Antibody Fv edits against a DUF7768 domain-containing protein

Target, a DUF7768 domain-containing protein from Oscillospiraceae: MEKAFAYICASEEAAPRLLKRYCRKVYELGYIPICPRLSDGQYLALESPDEKRTFYSIARQKLGRCRMLVVCGNEISTAMTAEIGQAEKRNLICTTLDGLAKIKGPEEKRPPLTTPFFTGII

Starting Fv: VH: QVQLQQSGAELVRPGASVTLSCKASGYNFTGLLFHWVKQTPVHGLEWIGTIQEEQGYDAYNQKFKGKAILTAGKSSSTAYMELRSLTSEDSAVYYCTGENNNGVYWGQGTLVTVSA VL: DVVMTQTPLSLPVSLGDQASISCRSSQSYDPRIAQMLIHWYLQKPGQSPNLLIYKGSSRASGVPDRFSGSGSGTDFTLKISRVEAEDLGVYFCSQYLKGQHTFGGGTKLEIK

Structure prediction before any mutation:
């Protein structure tokens, strides 16, 4: 049985080491982590506006192939708000690391998988 | 620190289109998520839609799909909203608002009057 | 789709009174997070709306502690412990749900 892809949504301030930790946790929970900053962000020059737009375009395409988006960390930035919004438009499952762990825990009692995140203040 | 300056009042005829603009300036204005909000006395505040052009994100209130088209300049410092096929129902004050990691900012509003 | 019903439409008060404004969502949500989706705005005469309370109970920068927000499920309340003249205007609640923003119809706070 093929494992589902899970998109890693994290603060743009998260260091590569922290992103790797998020990916490891998602892997341990039985999913394939997708983290564009650890892949496409390594060969695209994100300081270039055109390449940054390309990076986001690739990230959107990869998100479209994922079953879910996993919010990682304690805060949601405006860049993360846009990613969560894109996932919601696609009806993907949006959850957190804690939420994902509860689904995959040894006991089958489940919290709701889809939880609205605050993504805009207006 | 972020300031949003909206384009001036518009007096337009039914059936025409108009494009409103919203320019961000000041400190830390990059990366804004732009929202547009309609205000009328009858309906109060109505969210029209949201755009983050660099990330390729947009979202619309279903009521305004086909009526409003949101775009932004390549620098992401200016947001635009085109209102199409204007009717008297489109007469309103239109606000742009933006958010980043530091706060929420509102423009001064643009009055659109649709009159025969 | 979500409807936010705001009451009262007009709230005449004397300075120093406590004021209470209610907002009800047509959609019930998980009580643990429902408040987090609710925001409150004040539009003073001649001005743009400004954020007062976000995520149900957090005051925006510069907002006095006489403003408080509470509620859960579908029912949310903004309270002003002692109304001052600068508090006059129209109050709006809003809810974010699945990429959509919905405003309440507004409550005009005015002096008797």
């Amino acid at each position: 049985m093929e494992k589902a892809f899970a998109y890693i949504c994290a603060s743009e301030e998260a260091a590569p080491r922290l992103l790797k930790r998020y990916c490891r946790k998602v892997y341990e929970l039985g999913y394939i982590p997708i983290c564009p900053r650890l892949s496409d962000g390594q060969y695209l020059a994100l300081e270039s506006p055109d390449e940054k737009r390309t990076f986001y375009s690739i990230a959107r395409q990869k998100l479209g192939r994922c079953r879910m988006l996993v919010v990682c960390g304690n805060e949601i930035s405006t860049a993360m708000t846009a990613e969560i919004g894109q996932a919601e438009k696609r009806n993907l499952i949006c959850t957190t690391l804690d939420g994902l762990a509860k689904i995959k825990g040894p006991e089958e009692k489940r919290p709701p998988l889809t939880t609205p995140f605050f993504t805009g203040i207006i | 620190q972020v300031q949003l300056q909206q384009s001036g009042a518009e007096l337009v005829r039914p059936g025409a289109s108009v494009t409103l603009s919203c320019k961000a300036s000041g400190y830390n204005f990059t990366g804004l998520l732009f929202h547009w909000v309609k205000q009328t006395p009858v309906h109060g505040l109505e969210w029209i839609g949201t755009i983050q052009e660099e990330q390729g994100y947009d979202a619309y209130n279903q009521k305004f799909k086909g009526k409003a088209i949101l775009t932004a300049g390549k620098s992401s410092s200016t947001a635009y909203m085109e209102l199409r096929s204007l009717t008297s129902e489109d007469s309103a004050v239109y606000y742009c608002t933006g958010e980043n990691n530091n706060g929420v900012y509102w423009g001064q509003g643009t009055l659109v009057t649709v009159s025969a | 789709d979500v409807v936010m019903t705001q009451t009262p439409l007009s709230l005449p008060v004397s300075l120093g009174d406590q004021a209470s404004i209610s907002c009800r969502s047509s959609q019930s949500y998980d009580p643990r997070i429902a408040q987090m989706l609710i925001h409150w705005y004040l539009q003073k005469p001649g001005q743009s709306p400004n954020l007062l309370i976000y995520k149900g109970s957090s005051r925006a920068s510069g907002v006095p502690d006489r403003f408080s927000g509470s509620g859960s499920g579908t029912d949310f309340t903004l309270k002003i412990s002692r109304v001052e003249a600068e508090d006059l205007g129209v109050y709006f609640c809003s809810q974010y749900l699945k990429g959509q923003h919905t405003f309440g119809g507004g409550t005009k706070l005015e002096i008797k």

Residues were numbered sequentially along each chain, not by an antibody scheme. All structures and binding outcomes were computed, and none was measured.

In the starting model, CDR-H2 lay against a helical target surface that included Lys52, Arg53, Tyr56, Arg60 and the stretch from Ala79 to Lys89. CDR-H3 reached target Glu12, Ser77 and Thr78. The target's tail, ending in Ile121 and Ile122, sat between the heavy and light chains.

The first candidate put isoleucine in place of heavy-chain Glu99, in CDR-H3. It was predicted to bind about as well as the starting design, which remained the current lead. Glutamate had touched target Thr78 and Gly120 and hydrogen-bonded to the Ile121 backbone. Isoleucine rested against Thr78 and Ile121, perhaps trading polar contact for packing of similar value.

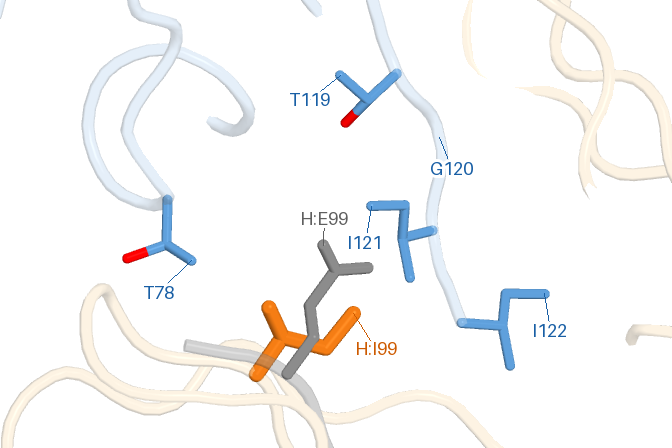
Isoleucine (orange) in place of heavy-chain Glu99 (gray), with target Thr78 and Thr119 through Ile122 (blue). Dashes in these pictures mark polar contacts in a single prediction; the discussion ignores those that don't recur across predictions.

Next came tyrosine in place of both heavy-chain Gly56 (CDR-H2) and light-chain Lys98 (CDR-L3). The modelled interface bound much as before, and neither edit was kept. The heavy-chain ring reached target Tyr56, Ser57 and Arg60, where glycine had offered little, but heavy-chain Gln55 lost its backbone hydrogen bond to Arg60. Either light-chain residue only grazed target Glu88.

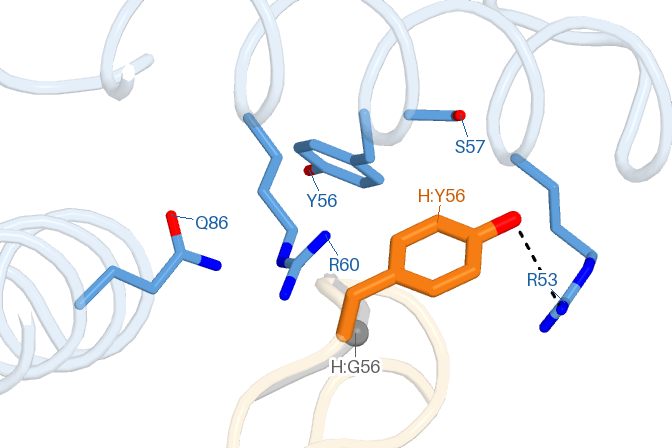
Tyrosine in place of heavy-chain Gly56, with target Tyr56, Ser57 and Arg60.

The binder with leucine in place of heavy-chain Asn101, in CDR-H3, was predicted to underperform the current lead by a wide margin. Asparagine had hydrogen-bonded to target Glu12 and the Thr78 backbone. Leucine, whose side chain cannot make such bonds, retained only the contact with target Ser77, and was dropped.

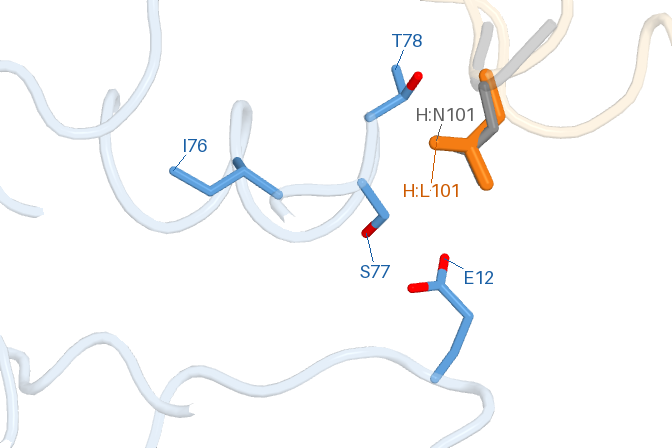
Leucine in place of heavy-chain Asn101, with target Glu12, Ser77 and Thr78.

With histidine in place of the same Asn101, computed binding was far weaker than the current lead's. Although polar, the ring made neither hydrogen bond and only brushed target Thr78. The site seemed to need asparagine's size and geometry as well as its polarity, and asparagine stayed.

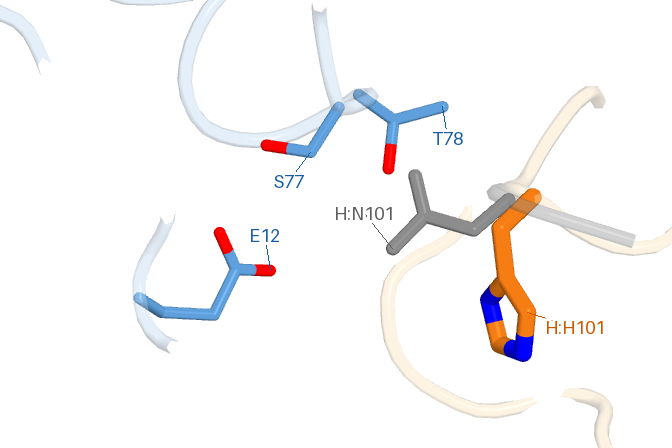
Histidine in place of heavy-chain Asn101, with target Glu12, Ser77 and Thr78.

For proline in place of heavy-chain Leu33 (CDR-H1) with aspartate in place of light-chain Gly99 (CDR-L3), the interface was predicted to bind much worse. Proline met target Thr78 instead of Thr81. Aspartate touched target Lys89 but lacked glycine's backbone hydrogen bond to Glu88. Adding proline and removing glycine both restrict a backbone, so either could have been responsible, and both were discarded.

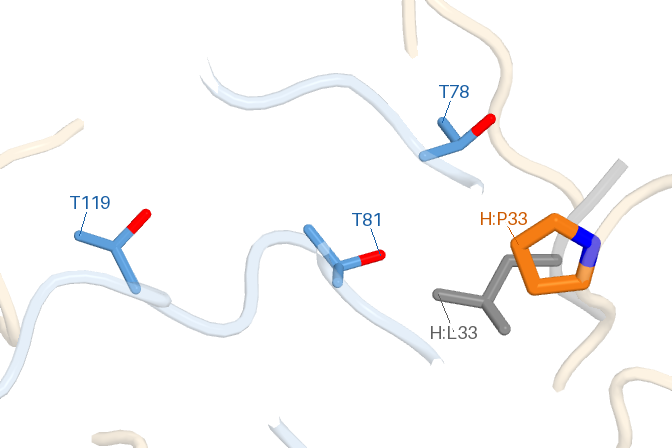
Proline in place of heavy-chain Leu33, with target Thr78, Thr81 and Thr119.

The candidate with aspartate in place of heavy-chain Asn100, in CDR-H3, roughly matched the current lead in predicted binding and was not adopted. Both side chains were scarcely in contact with target Thr78, which may explain why the added charge mattered little.

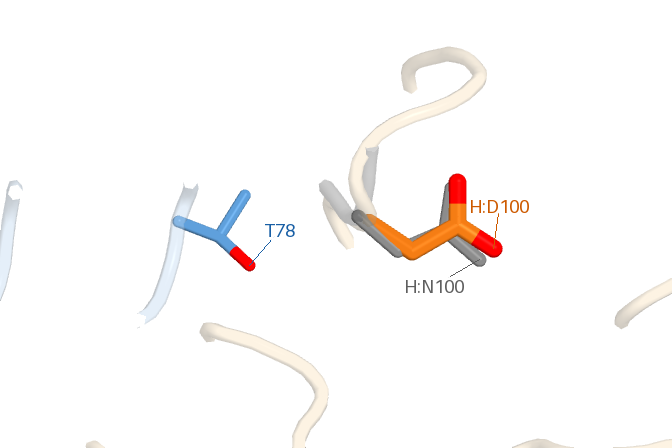
Aspartate in place of heavy-chain Asn100, with target Thr78.

Tryptophan in place of heavy-chain Glu54 (CDR-H2) was paired with leucine in place of light-chain Lys55 (CDR-L2). Modelled binding was far weaker, so the current lead stood. Glutamate had lain against target Lys52 and Tyr56, whereas tryptophan met Lys52 and Arg53. Leucine made firmer contact with target Phe118, but light-chain Ser94 and Tyr96 lost their hydrogen bonds to the tail. Removing an acid beside basic residues may have hurt, though the edits were not separated.

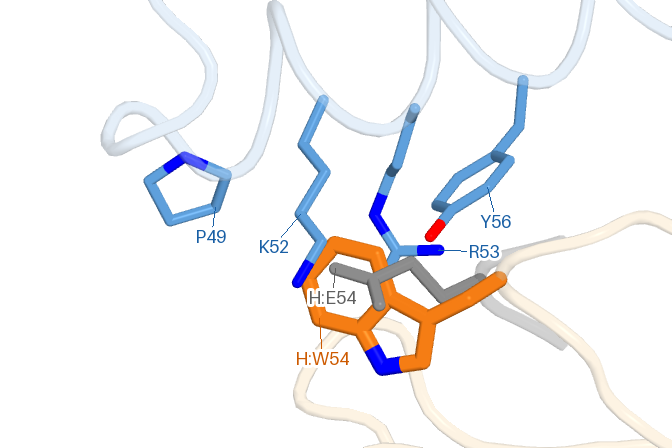
Tryptophan in place of heavy-chain Glu54, with target Lys52, Arg53 and Tyr56.

With phenylalanine in place of heavy-chain Tyr57, in CDR-H2, the interface was predicted to bind better, and this candidate became the current lead. Both rings covered target Ala82, Gly85 and Gln86, so local contacts did not explain the gain. The pose shifted, however: the heavy-chain Gly56 backbone hydrogen-bonded to target Gln86, and light-chain Arg32 formed a salt bridge with target Asp98. Heavy-chain His35 and Thr97 lost contact with target Ile122.

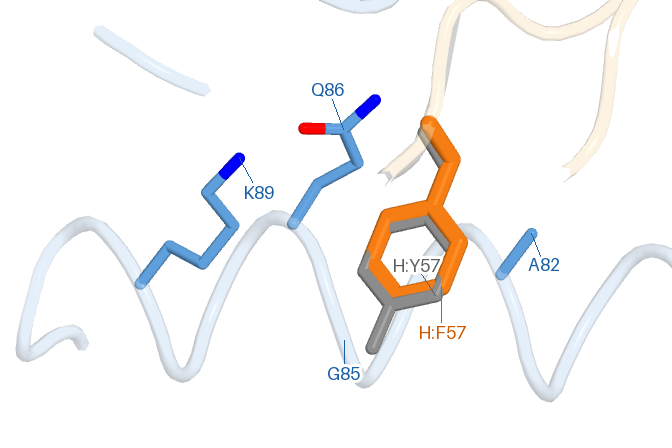
Phenylalanine in place of heavy-chain Tyr57, with target Ala82, Gly85 and Gln86.

The binder with proline in place of heavy-chain Asp58 (CDR-H2) and valine in place of light-chain Tyr96 (CDR-L3) fell far short of the current lead in computed binding and was set aside. Aspartate had held target Lys89 through a salt bridge and a backbone hydrogen bond, while tyrosine had touched target Thr81. Proline cannot supply that charge, but the complex could not be modelled reliably, leaving the new contacts unknown.

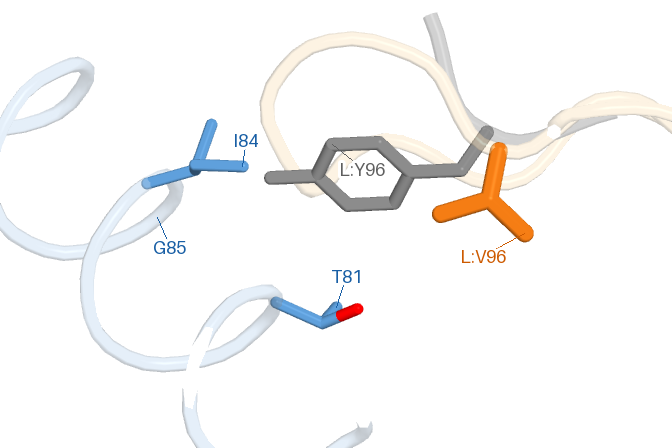
Valine in place of light-chain Tyr96, overlaid on the earlier design's pose, with target Thr81, Ile84 and Gly85.

Another candidate carried serine in place of heavy-chain Glu53 and asparagine in place of heavy-chain Asp58, both in CDR-H2. It was predicted to bind far more weakly than the current lead and was not kept. In a shifted pose, serine found no stable partner where glutamate had paired with target Arg53. Asparagine hydrogen-bonded to target Lys89 but could not form the salt bridge. Lost charge pairing was the likely cause, though each edit's share was unresolved.

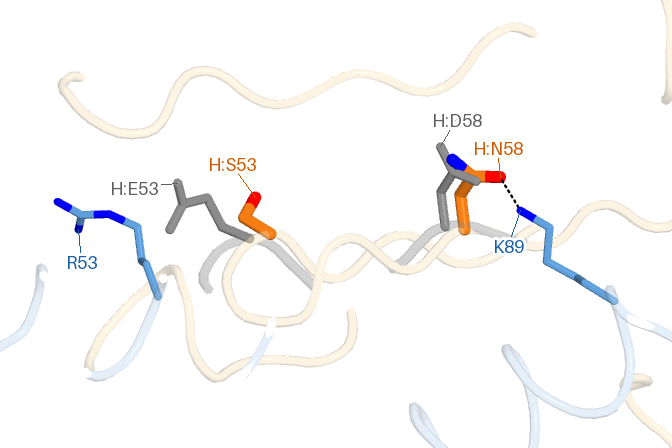
Serine in place of heavy-chain Glu53 and asparagine in place of heavy-chain Asp58, with target Arg53 and Lys89.

For phenylalanine in place of heavy-chain Gln55 (CDR-H2) with serine in place of heavy-chain Glu99 (CDR-H3), the modelled interface bound much worse, and both were dropped. The ring preserved glutamine's packing and added target Thr78, but gave up the hydrogen bond to the target Ala79 backbone. Serine hardly reached Thr78, which glutamate had rested against. The binder also docked differently, making it hard to blame any one contact.

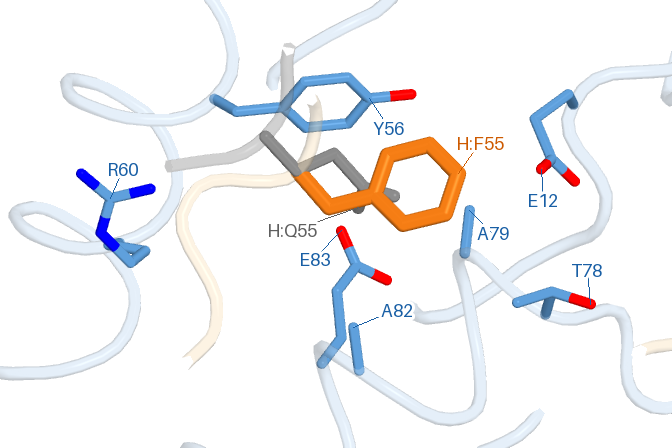
Phenylalanine in place of heavy-chain Gln55, with target Tyr56, Arg60, Thr78, Ala79 and Ala82.

The binder with aspartate in place of heavy-chain Asn101 was predicted to underperform the current lead, which was retained. Aspartate kept the contact with target Ser77 and the hydrogen bonds to Thr78, but lost the bond to Glu12, plausibly because the acids repelled each other. The pose shifted, and salt bridges to target Lys52 and Asp98 disappeared. Holding on to Thr78 may have made this setback milder than those with leucine and histidine.

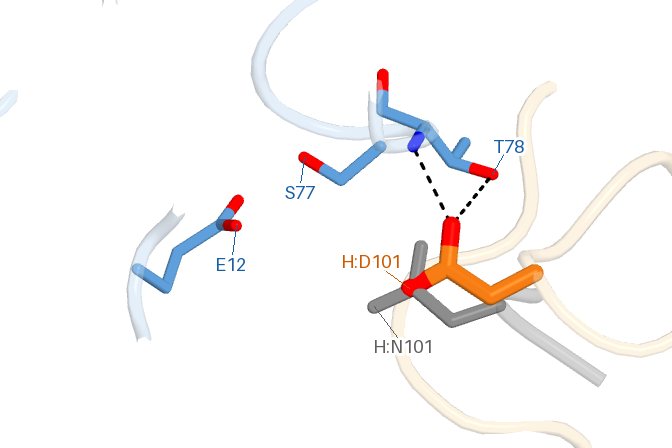
Aspartate in place of heavy-chain Asn101, with target Glu12, Ser77 and Thr78.

In CDR-L3, phenylalanine in place of light-chain Tyr96 came with asparagine in place of light-chain Lys98. Computed binding was far weaker than the current lead's, and neither edit went forward. The ring left target Thr81 for Phe118, Thr119 and Gly120, while position 98 stayed at the fringe of target Glu88. Here too the pose moved and the salt bridges to target Lys52 and Asp98 were lost, which added tail contacts apparently did not offset.

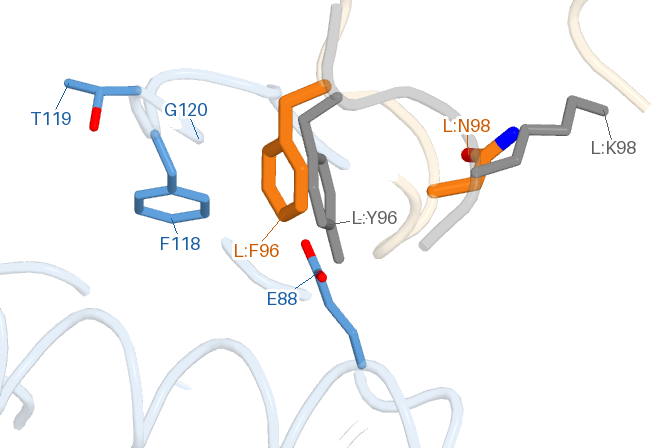
Phenylalanine in place of light-chain Tyr96 and asparagine in place of light-chain Lys98, with the old binder overlaid on the new pose beside target Glu88 and Phe118 through Gly120.

With aspartate in place of heavy-chain Gly56 and tyrosine back in place of heavy-chain Phe57, the interface was predicted to bind better, and this candidate became the current lead. Aspartate kept the backbone hydrogen bond to target Gln86 and added a salt bridge to target Arg60, extending the match between acidic CDR-H2 and the basic helix. The ring at 57 covered the same residues as before.

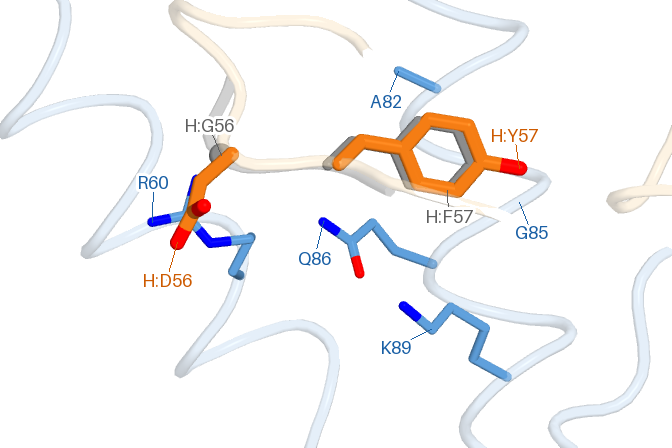
Aspartate in place of heavy-chain Gly56 and tyrosine in place of heavy-chain Phe57, with target Arg60, Ala82, Gly85 and Gln86.

The binder with leucine in place of light-chain Met36, in CDR-L1, about matched the current lead in modelled binding and was not adopted. Both similarly sized nonpolar side chains leaned on target Glu75.

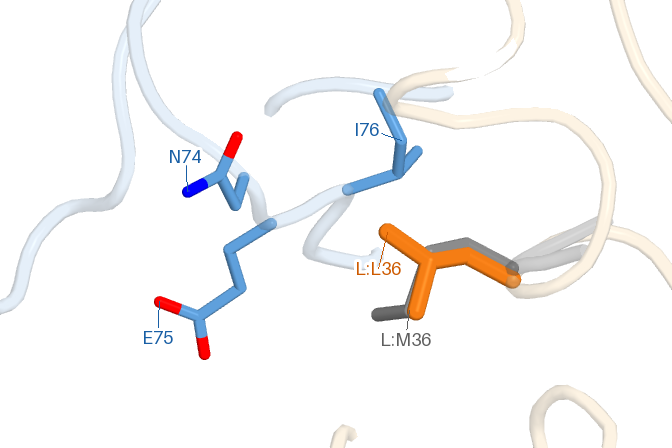
Leucine in place of light-chain Met36, with target Asn74, Glu75 and Ile76.

The best design overall was the candidate with heavy-chain Asp56 and Tyr57: VH: QVQLQQSGAELVRPGASVTLSCKASGYNFTGLLFHWVKQTPVHGLEWIGTIQEEQDYDAYNQKFKGKAILTAGKSSSTAYMELRSLTSEDSAVYYCTGENNNGVYWGQGTLVTVSA VL: DVVMTQTPLSLPVSLGDQASISCRSSQSYDPRIAQMLIHWYLQKPGQSPNLLIYKGSSRASGVPDRFSGSGSGTDFTLKISRVEAEDLGVYFCSQYLKGQHTFGGGTKLEIK

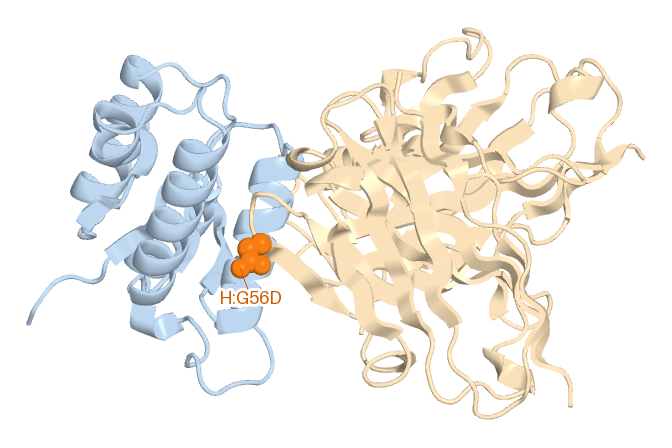
The final complex, with the target pale blue, the binder pale orange and the side chain changed from the start, heavy-chain Asp56, as orange spheres.

This design was predicted to bind far better than the start. Because Tyr57 had been restored, aspartate in place of heavy-chain Gly56 was the only net edit and accounted for that gain, probably through its pairing with target Arg60 and the accompanying shift in pose.

Overall, the predictions favored an acidic CDR-H2, with heavy-chain Glu53, Glu54, Asp56 and Asp58 facing target Arg53, Lys52, Arg60 and Lys89, respectively. The favored designs also had an aromatic ring at heavy-chain 57 over target Ala82, Gly85 and Gln86, and heavy-chain Gln55 bonded to the target Ala79 backbone. At heavy-chain 101, the predictions preferred asparagine's small neutral amide beside target Ser77 and Thr78 to leucine, histidine or aspartate, although its bond to Glu12 was absent from the final model. Heavy-chain 99 and 100 and light-chain 36 tolerated the single edits tried. On the less certain evidence of paired edits, the predictions argued against removing CDR-H2 acids, putting proline into contact loops or replacing light-chain Tyr96.